User: How can a small protein grip a surface that mixes greasy and charged side chains? This site, on a C-type cytochrome from a Gemmatimonadota bacterium, sets F66 and W123 among arginines, a lysine and glutamates.

Target: MKRVACLSLVSALACANESPGPSPAETLALDTLRTAEAAYDPAAFDSISWENPAAANERGAVVFRFSCEKCHGPRGYGDGGFVSRGDTVRPPSFRESDWRFVEDHEGLRRHIFVGTADGMPHWGLEGLKPRDVDAVAHYLREGLRTTS

Starting 69-residue minibinder: MTLDEYVALAKKYAKASDIDGALALYEQFKKEMSDEDKAEFERRLKAAFANDKEYNAAEQMFDAMLEMN

Predicted starting complex, target first:
Amino acid sequence: MKRVACLSLVSALACANESPGPSPAETLALDTLRTAEAAYDPAAFDSISWENPAAANERGAVVFRFSCEKCHGPRGYGDGGFVSRGDTVRPPSFRESDWRFVEDHEGLRRHIFVGTADGMPHWGLEGLKPRDVDAVAHYLREGLRTTS
Amino acid sequence: MTLDEYVALAKKYAKASDIDGALALYEQFKKEMSDEDKAEFERRLKAAFANDKEYNAAEQMFDAMLEMN
Repeated sequence: MKRVACLSLVSALACANESPGPSPAETLALDTLRTAEAAYDPAAFDSISWENPAAANERGAVVFRFSCEKCHGPRGYGDGGFVSRGDTVRPPSFRESDWRFVEDHEGLRRHIFVGTADGMPHWGLEGLKPRDVDAVAHYLREGLRTTS
Repeated sequence: MTLDEYVALAKKYAKASDIDGALALYEQFKKEMSDEDKAEFERRLKAAFANDKEYNAAEQMFDAMLEMN
């Protein structure tokens, strides 16, 4: 009896060396991320000044409500429950004591401007202005995280 | 302004992440429009983004505008 399914095994044996390239959608997402990274200019923030820390936090709270809260939740736990394209967005919490941006204001501004390939908008490319990126970075580090 | 003009501007500001434009437009809308017009405005804005799967940032801003009521 010669039932040898050898033909299906050839496809399986190629898996180790024939990883498919990214899909067209993955390629577009990575290209858009690279565009956002290239568009980020730290010098765009050099002319920003605030009358006082409360002014920055007040503006940052407005920016947060319009651009961030749906995904990050009103207290920054990442529990906003926003559904985009059928999937609930679950970003990391800002409230952990070892949050990566606790002491890194410029890094936080870059992260907000650039976004991610996997769910955080490229806010700089979407038109969020450097002053508003700076404001919400202040609010996250100095306002929101200090609330109960 | 007409309701159609308000909807067009709201969409423009949301797509540009123009928070100041959206806030000013909403304050003007609140002064000029009836409750019936407000309900229709909200329906049209939700419809304008229902099939726009490329603009998640605009969808978030639009939802924030609706929740201010």

Model: It must cover the nonpolar patches while leaving the charges with partners or water. All structures and binding outcomes here come from computation, not experiment. Each round mutates the parent, the best design so far.

User: Binder I19 lies against target V63 and F66, and binder Q60 against target K70. Which way does affinity move with I19P+Q60N?

Model: Sharply downward, in the prediction. No reliable pose emerges. Proline lacks the backbone NH a helix needs, so it may disrupt the binder's second helix.

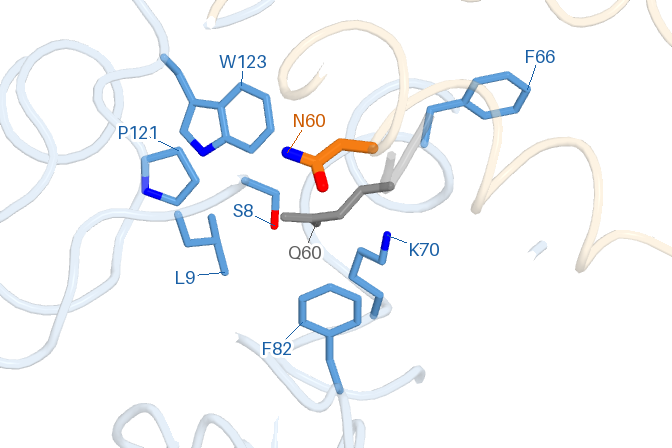
Q60N near target F66, K70 and W123, with old side chains gray, new ones orange and target residues blue. Only one of the repeated predictions is pictured each time, with dashes for its possible hydrogen bonds; a bond that most other predictions lack is treated as absent in the text.

User: Binder L23 touches target F66, binder A57 meets target W123 and E126, and binder E67 pairs with target K70. Is L23F+A57L+E67R a gain or a loss?

Model: A predicted loss, with the pose uncertain. The larger side chains may crowd the interface, and arginine could repel the target lysine.

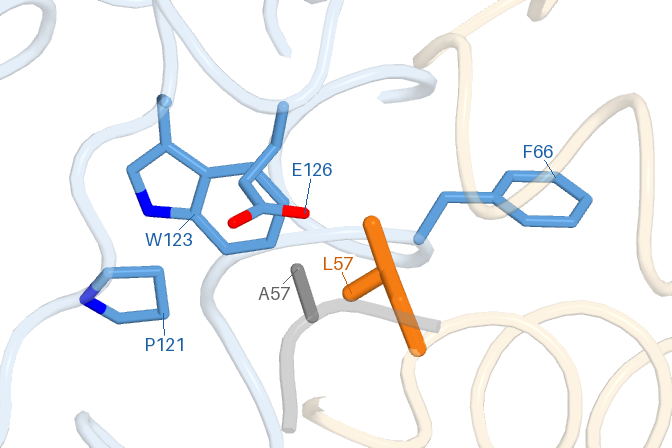
A57L overlaid on the parent's pose, near target P121, W123 and E126.

User: Binder D20 forms a salt bridge with target R59, while binder N56 grazes target R85. Is D20N+N56Q likely to be stickier?

Model: No, it is predicted to be far less sticky, and has no convincing placement. Asparagine keeps aspartate's shape but drops its charge, presumably costing the bridge.

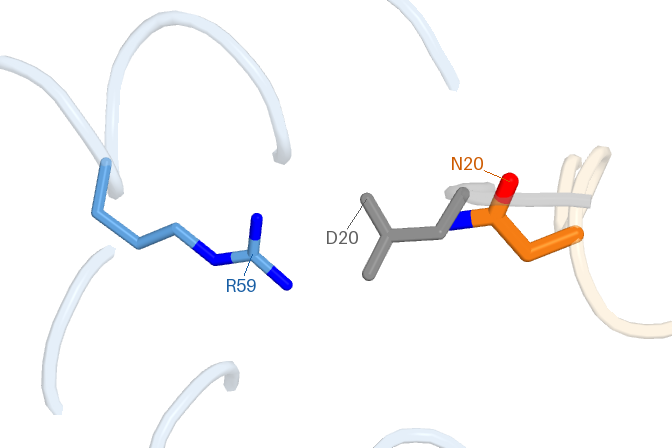
D20N beside target R59.

User: Binder A16 brushes target E126 through L128, and binder K53 makes a backbone hydrogen bond with target R85. Is A16M+D20N+K53G better, worse or the same?

Model: Much worse, as modelled, again without a dependable pose. D20N recurs, strengthening suspicion about the lost charge without isolating it.

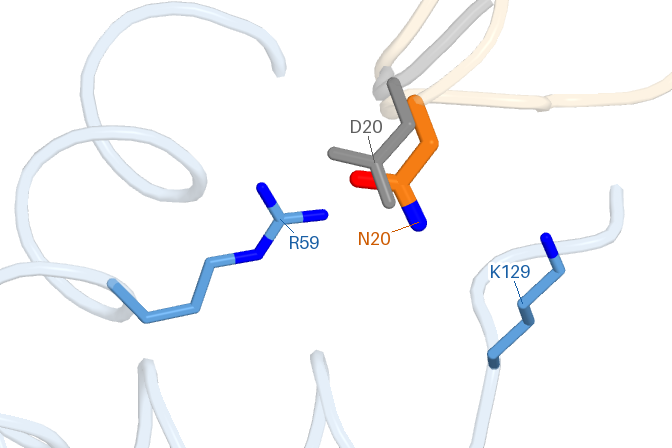
D20N overlaid on the parent's pose, near target R59 and K129.

User: Binder N56 skims target R85, and binder Q60 and D63 lean on target K70. Where does N56P+Q60S+D63H take affinity?

Model: Upward, by prediction, making this the parent. Binder S60 hydrogen-bonds to target F66's backbone, binder H63 contacts target K70 and F82, and binder P56 grazes target P121. A short polar side chain may fit against the target backbone, while proline is tolerable at a helix's start. The credit is shared.

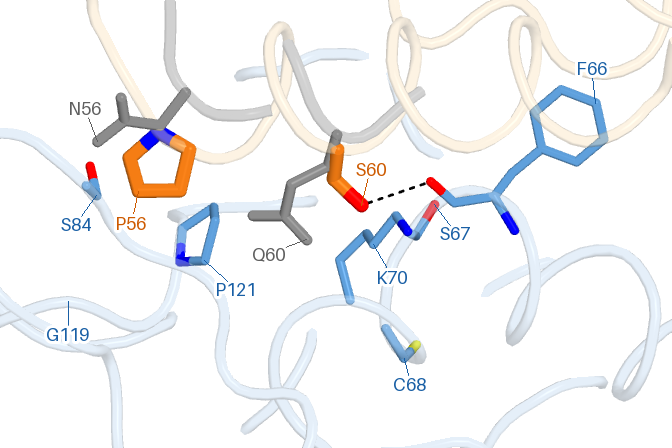
Q60S and N56P near target F66, K70 and P121.

User: Binder Y55 brushes target E126, binder A57 sits against target P121, W123 and E126, and binder A64 touches target F66. Gain or loss for Y55L+A57I+A64G?

Model: A computed loss. Binder L55 has no lasting contact, G64 only grazes the target, and I57 keeps alanine's partners. Thinner contact may matter, or isoleucine may fit awkwardly.

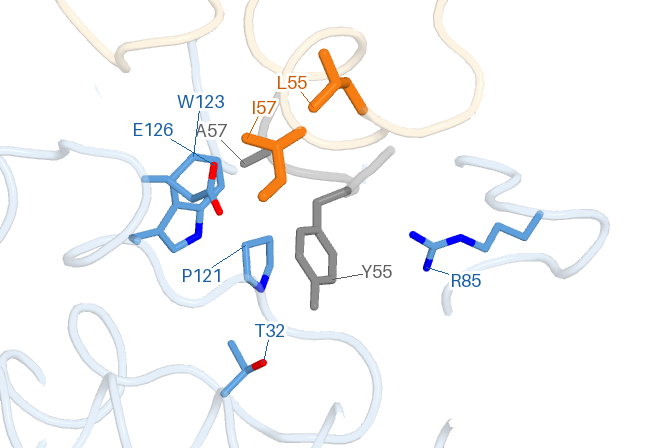
A57I and Y55L near target P121, W123 and E126.

User: Binder I19, A22 and L23 all rest on target F66. Should I19L+A22S+L23P stick better?

Model: No, predicted binding is far weaker, and the placement is unreliable. A proline within this helix probably distorts the face covering target F66.

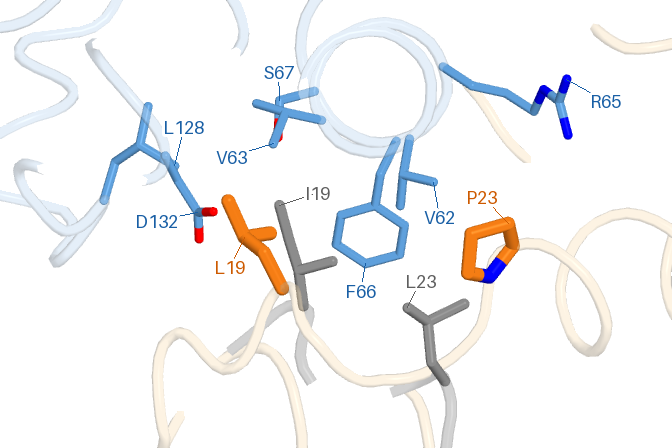
I19L and L23P near target V62, V63 and F66.

User: Binder L23 covers target F66, binder A57 meets target P121, W123 and E126, and binder E54 has no stable partner. How does L23V+E54H+A57G compare?

Model: Worse, in the model. Binder V23 still reaches target F66, but G57 hardly meets its neighbours, and H54 only skims target R85. Alanine's methyl may fill a useful space.

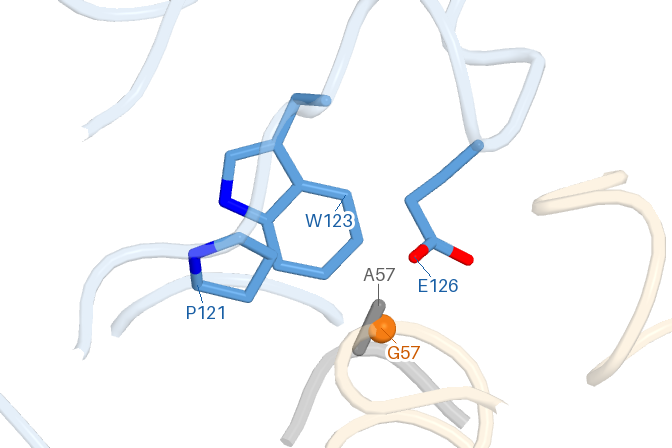
A57G near target P121, W123 and E126.

User: Binder D20 pairs with target R59, binder S60 bonds to target F66's backbone, and binder E67 pairs with target K70, close to the like-charged target E69. Which direction for D20S+S60Q+E67M?

Model: Steeply downward, as computed, with no trustworthy pose. Removing both acids and the serine plausibly sacrifices several polar anchors together.

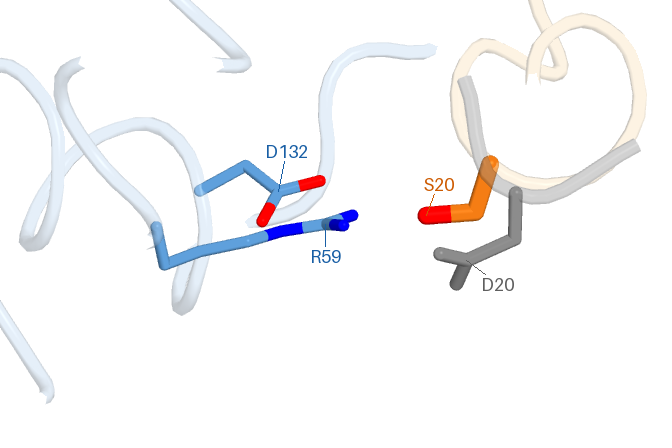
D20S overlaid on the parent's pose, near target R59 and D132.

User: Binder A48 has no steady target contact, and binder A64 touches target F66. Is A48D+A64G a gain or a loss?

Model: A predicted gain, and the new parent. Binder D48 stays off the interface and G64 grazes target R65 and F66. Elsewhere, binder S60 gains target W123, and binder H63 hydrogen-bonds to target E69. Losing the methyl might let the helix settle, but A64G also appeared in a losing variant, so the cause is unclear.

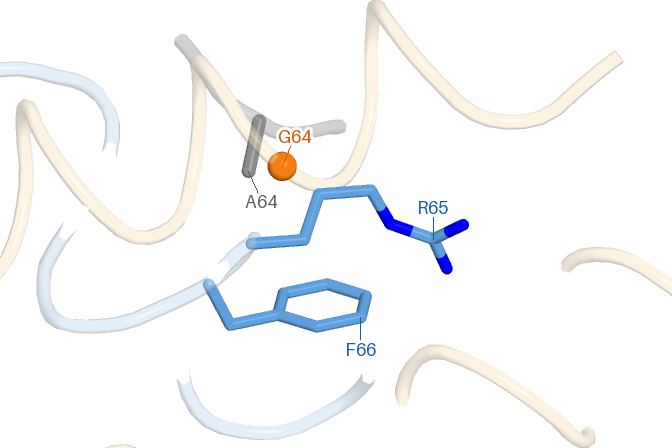
A64G beside target R65 and F66.

User: Binder S17 hydrogen-bonds to target E126's backbone, and binder P56 and A57 touch target P121. Is S17P+P56R+A57Y stickier?

Model: No, it is expected to be much less sticky. Binder R56 gains a salt bridge with target E126, but P17 loses serine's bond. Binder Y57 trades target W123 for H122, and binder S60 loses its hold on target F66 and W123. Tyrosine's bulk may pry this region apart.

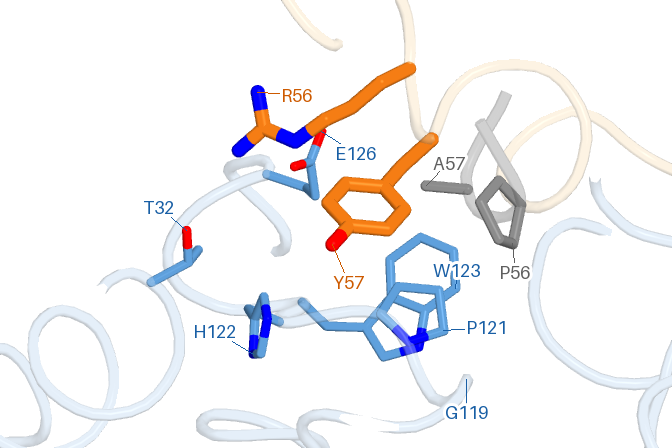
A57Y and P56R near target P121, H122, W123 and E126.

User: Binder I19 touches target V63 and F66, binder S60 bonds to the backbone of target F66 and S67, and binder E67 leans on target R65. Better or worse with I19L+S60T+E67D?

Model: Far worse, by prediction. Binder L19 adds target V62 and binder D67 pairs with target K70, yet binder positions 60 and 63 lose their hydrogen bonds. Threonine's extra methyl may misalign its hydroxyl.

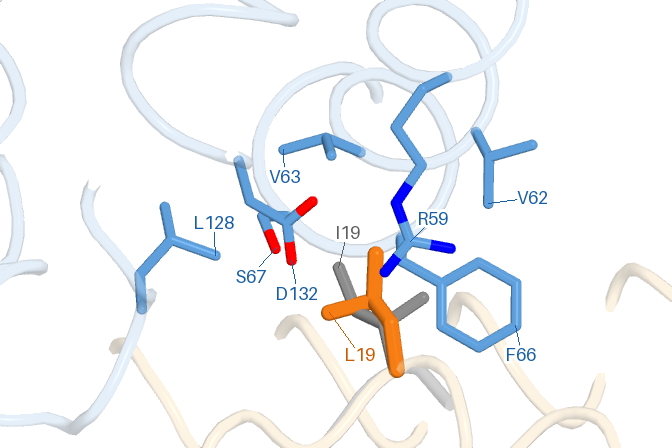
I19L near target V62, V63 and F66.

User: From those same contacts at binder I19 and S60, where does I19L+S60I move affinity?

Model: Far downward, as modelled. The pose shifts, and binder I60 spreads onto target K70, F82 and P121, but its side chain cannot hydrogen-bond. Binder M61 and H63 lose bonds too. Branching at 60 may be unwelcome, although I19L is an equally consistent suspect.

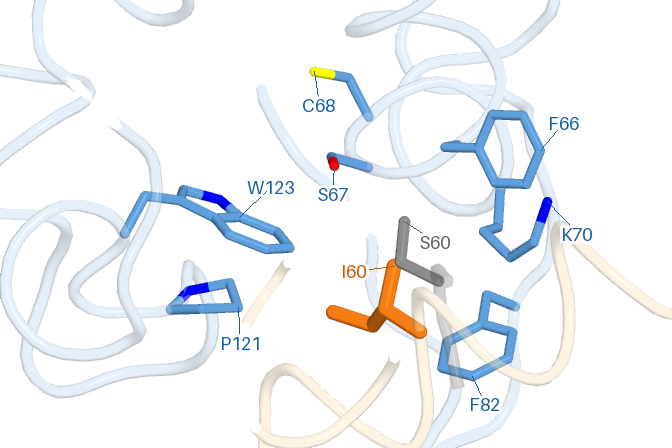
S60I near target F66, K70, F82 and W123.

User: Binder I19 and L23 flank target F66. Gain or loss if I19V+L23V shortens both?

Model: A modelled loss. Binder V23 keeps target F66, but V19 only skims it and loses target V63. Valine seems too short to fill position 19.

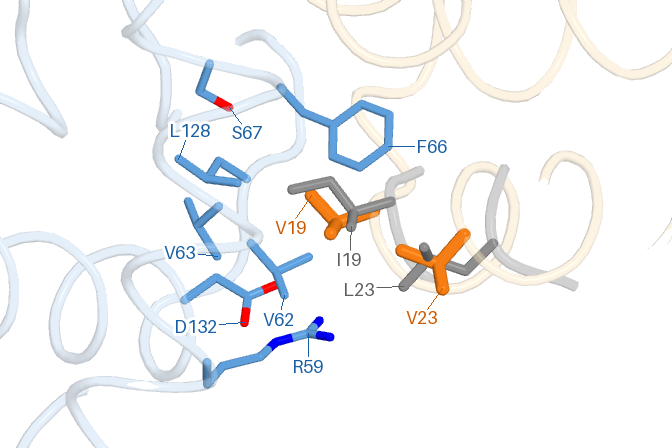
I19V and L23V near target V62, V63 and F66.

User: Besides that pair on target F66, binder H63 bonds to target E69 and touches target K70. Would I19M+L23K+H63N be stickier?

Model: No, the prediction is much weaker binding, with no credible pose. Lysine brings charge to a greasy patch, which is probably costly.

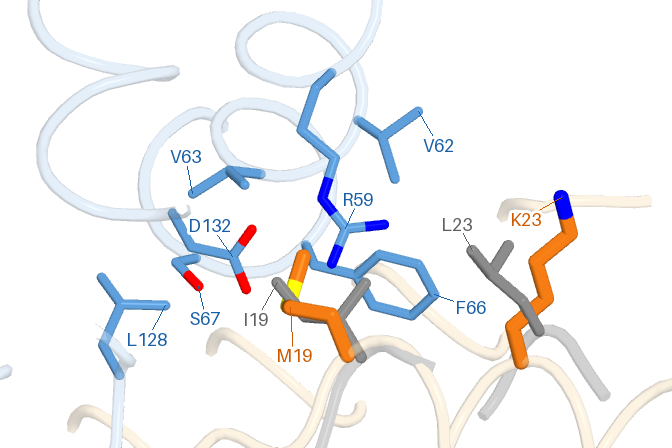
I19M and L23K near target V62, V63 and F66.

User: Binder K15 brushes target E126, binder L23 rests on target F66, and binder E59 grazes target K70. How does K15L+L23M+E59D compare?

Model: Better, as predicted, so it becomes the parent. Binder M23 spans target V62 and F66, binder D59 forms a salt bridge with target K70, and binder L15 remains peripheral. Methionine's flexible reach and a better-placed acid could both contribute.

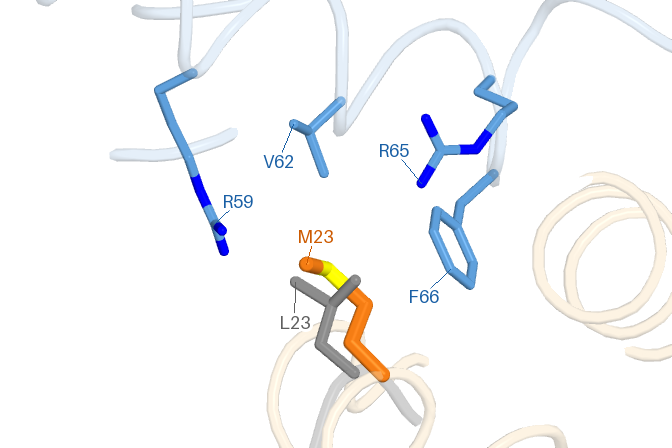
L23M near target V62 and F66.

User: Binder A16 skims target E126 and G127, while binder S60 bonds to target F66's backbone and touches target W123. Which way with A16S+S60N?

Model: Predicted affinity stays about level, so the parent stands. Binder S16 remains marginal, while N60 keeps target W123 and bonds to target K70's backbone instead. One backbone bond apparently substitutes for another.

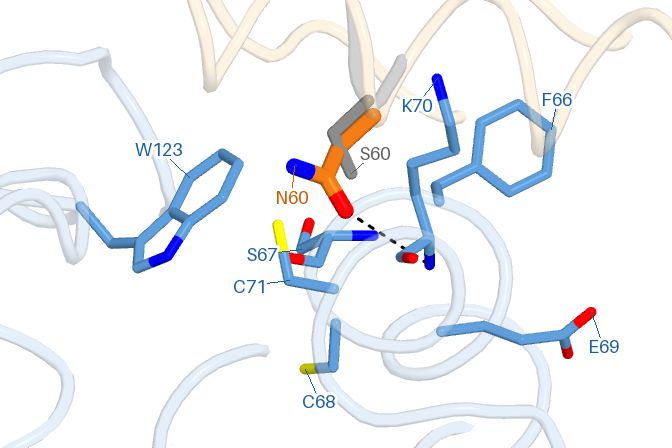
S60N near target F66, S67, K70 and W123.

User: Which design comes out best overall?

Model: The one carrying K15L+L23M+A48D+N56P+E59D+Q60S+D63H+A64G. It is predicted to bind far better than the start, with a confidently modelled interface.

Its sequence: MTLDEYVALAKKYALASDIDGAMALYEQFKKEMSDEDKAEFERRLKADFANDKEYPAADSMFHGMLEMN

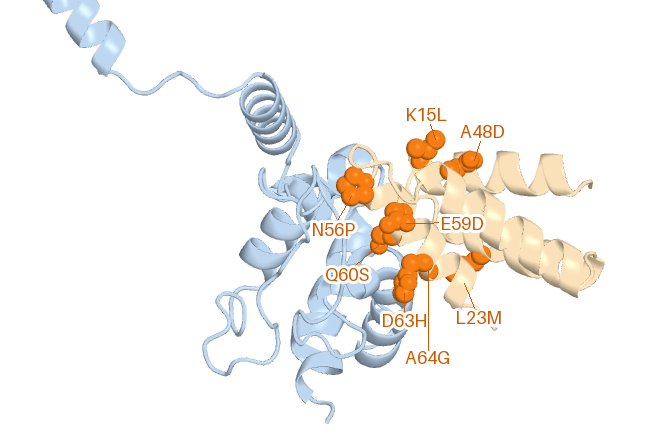
The final complex, with target pale blue, binder pale orange and side chains changed from the start as orange spheres.

User: What does this target want from a binder?

Model: The predictions favor nonpolar cover for target F66 and the nearby valines, supplied by binder I19, M23, M61 and M65. Around it, they favor acids at binder 20 and 59 facing target R59 and K70, binder H63 bonding to target E69, and binder S17 bonding to target E126's backbone. Near target P121 and W123, compact residues fare best: binder P56, A57, and serine or asparagine at 60 to bond with the target backbone.

They disfavor proline at binder 19 or 23, shortening 19, charge at 23, neutralizing 20, bulk or glycine at 57, and branching at 60. Because mutations always came in combinations, each preference is an inference.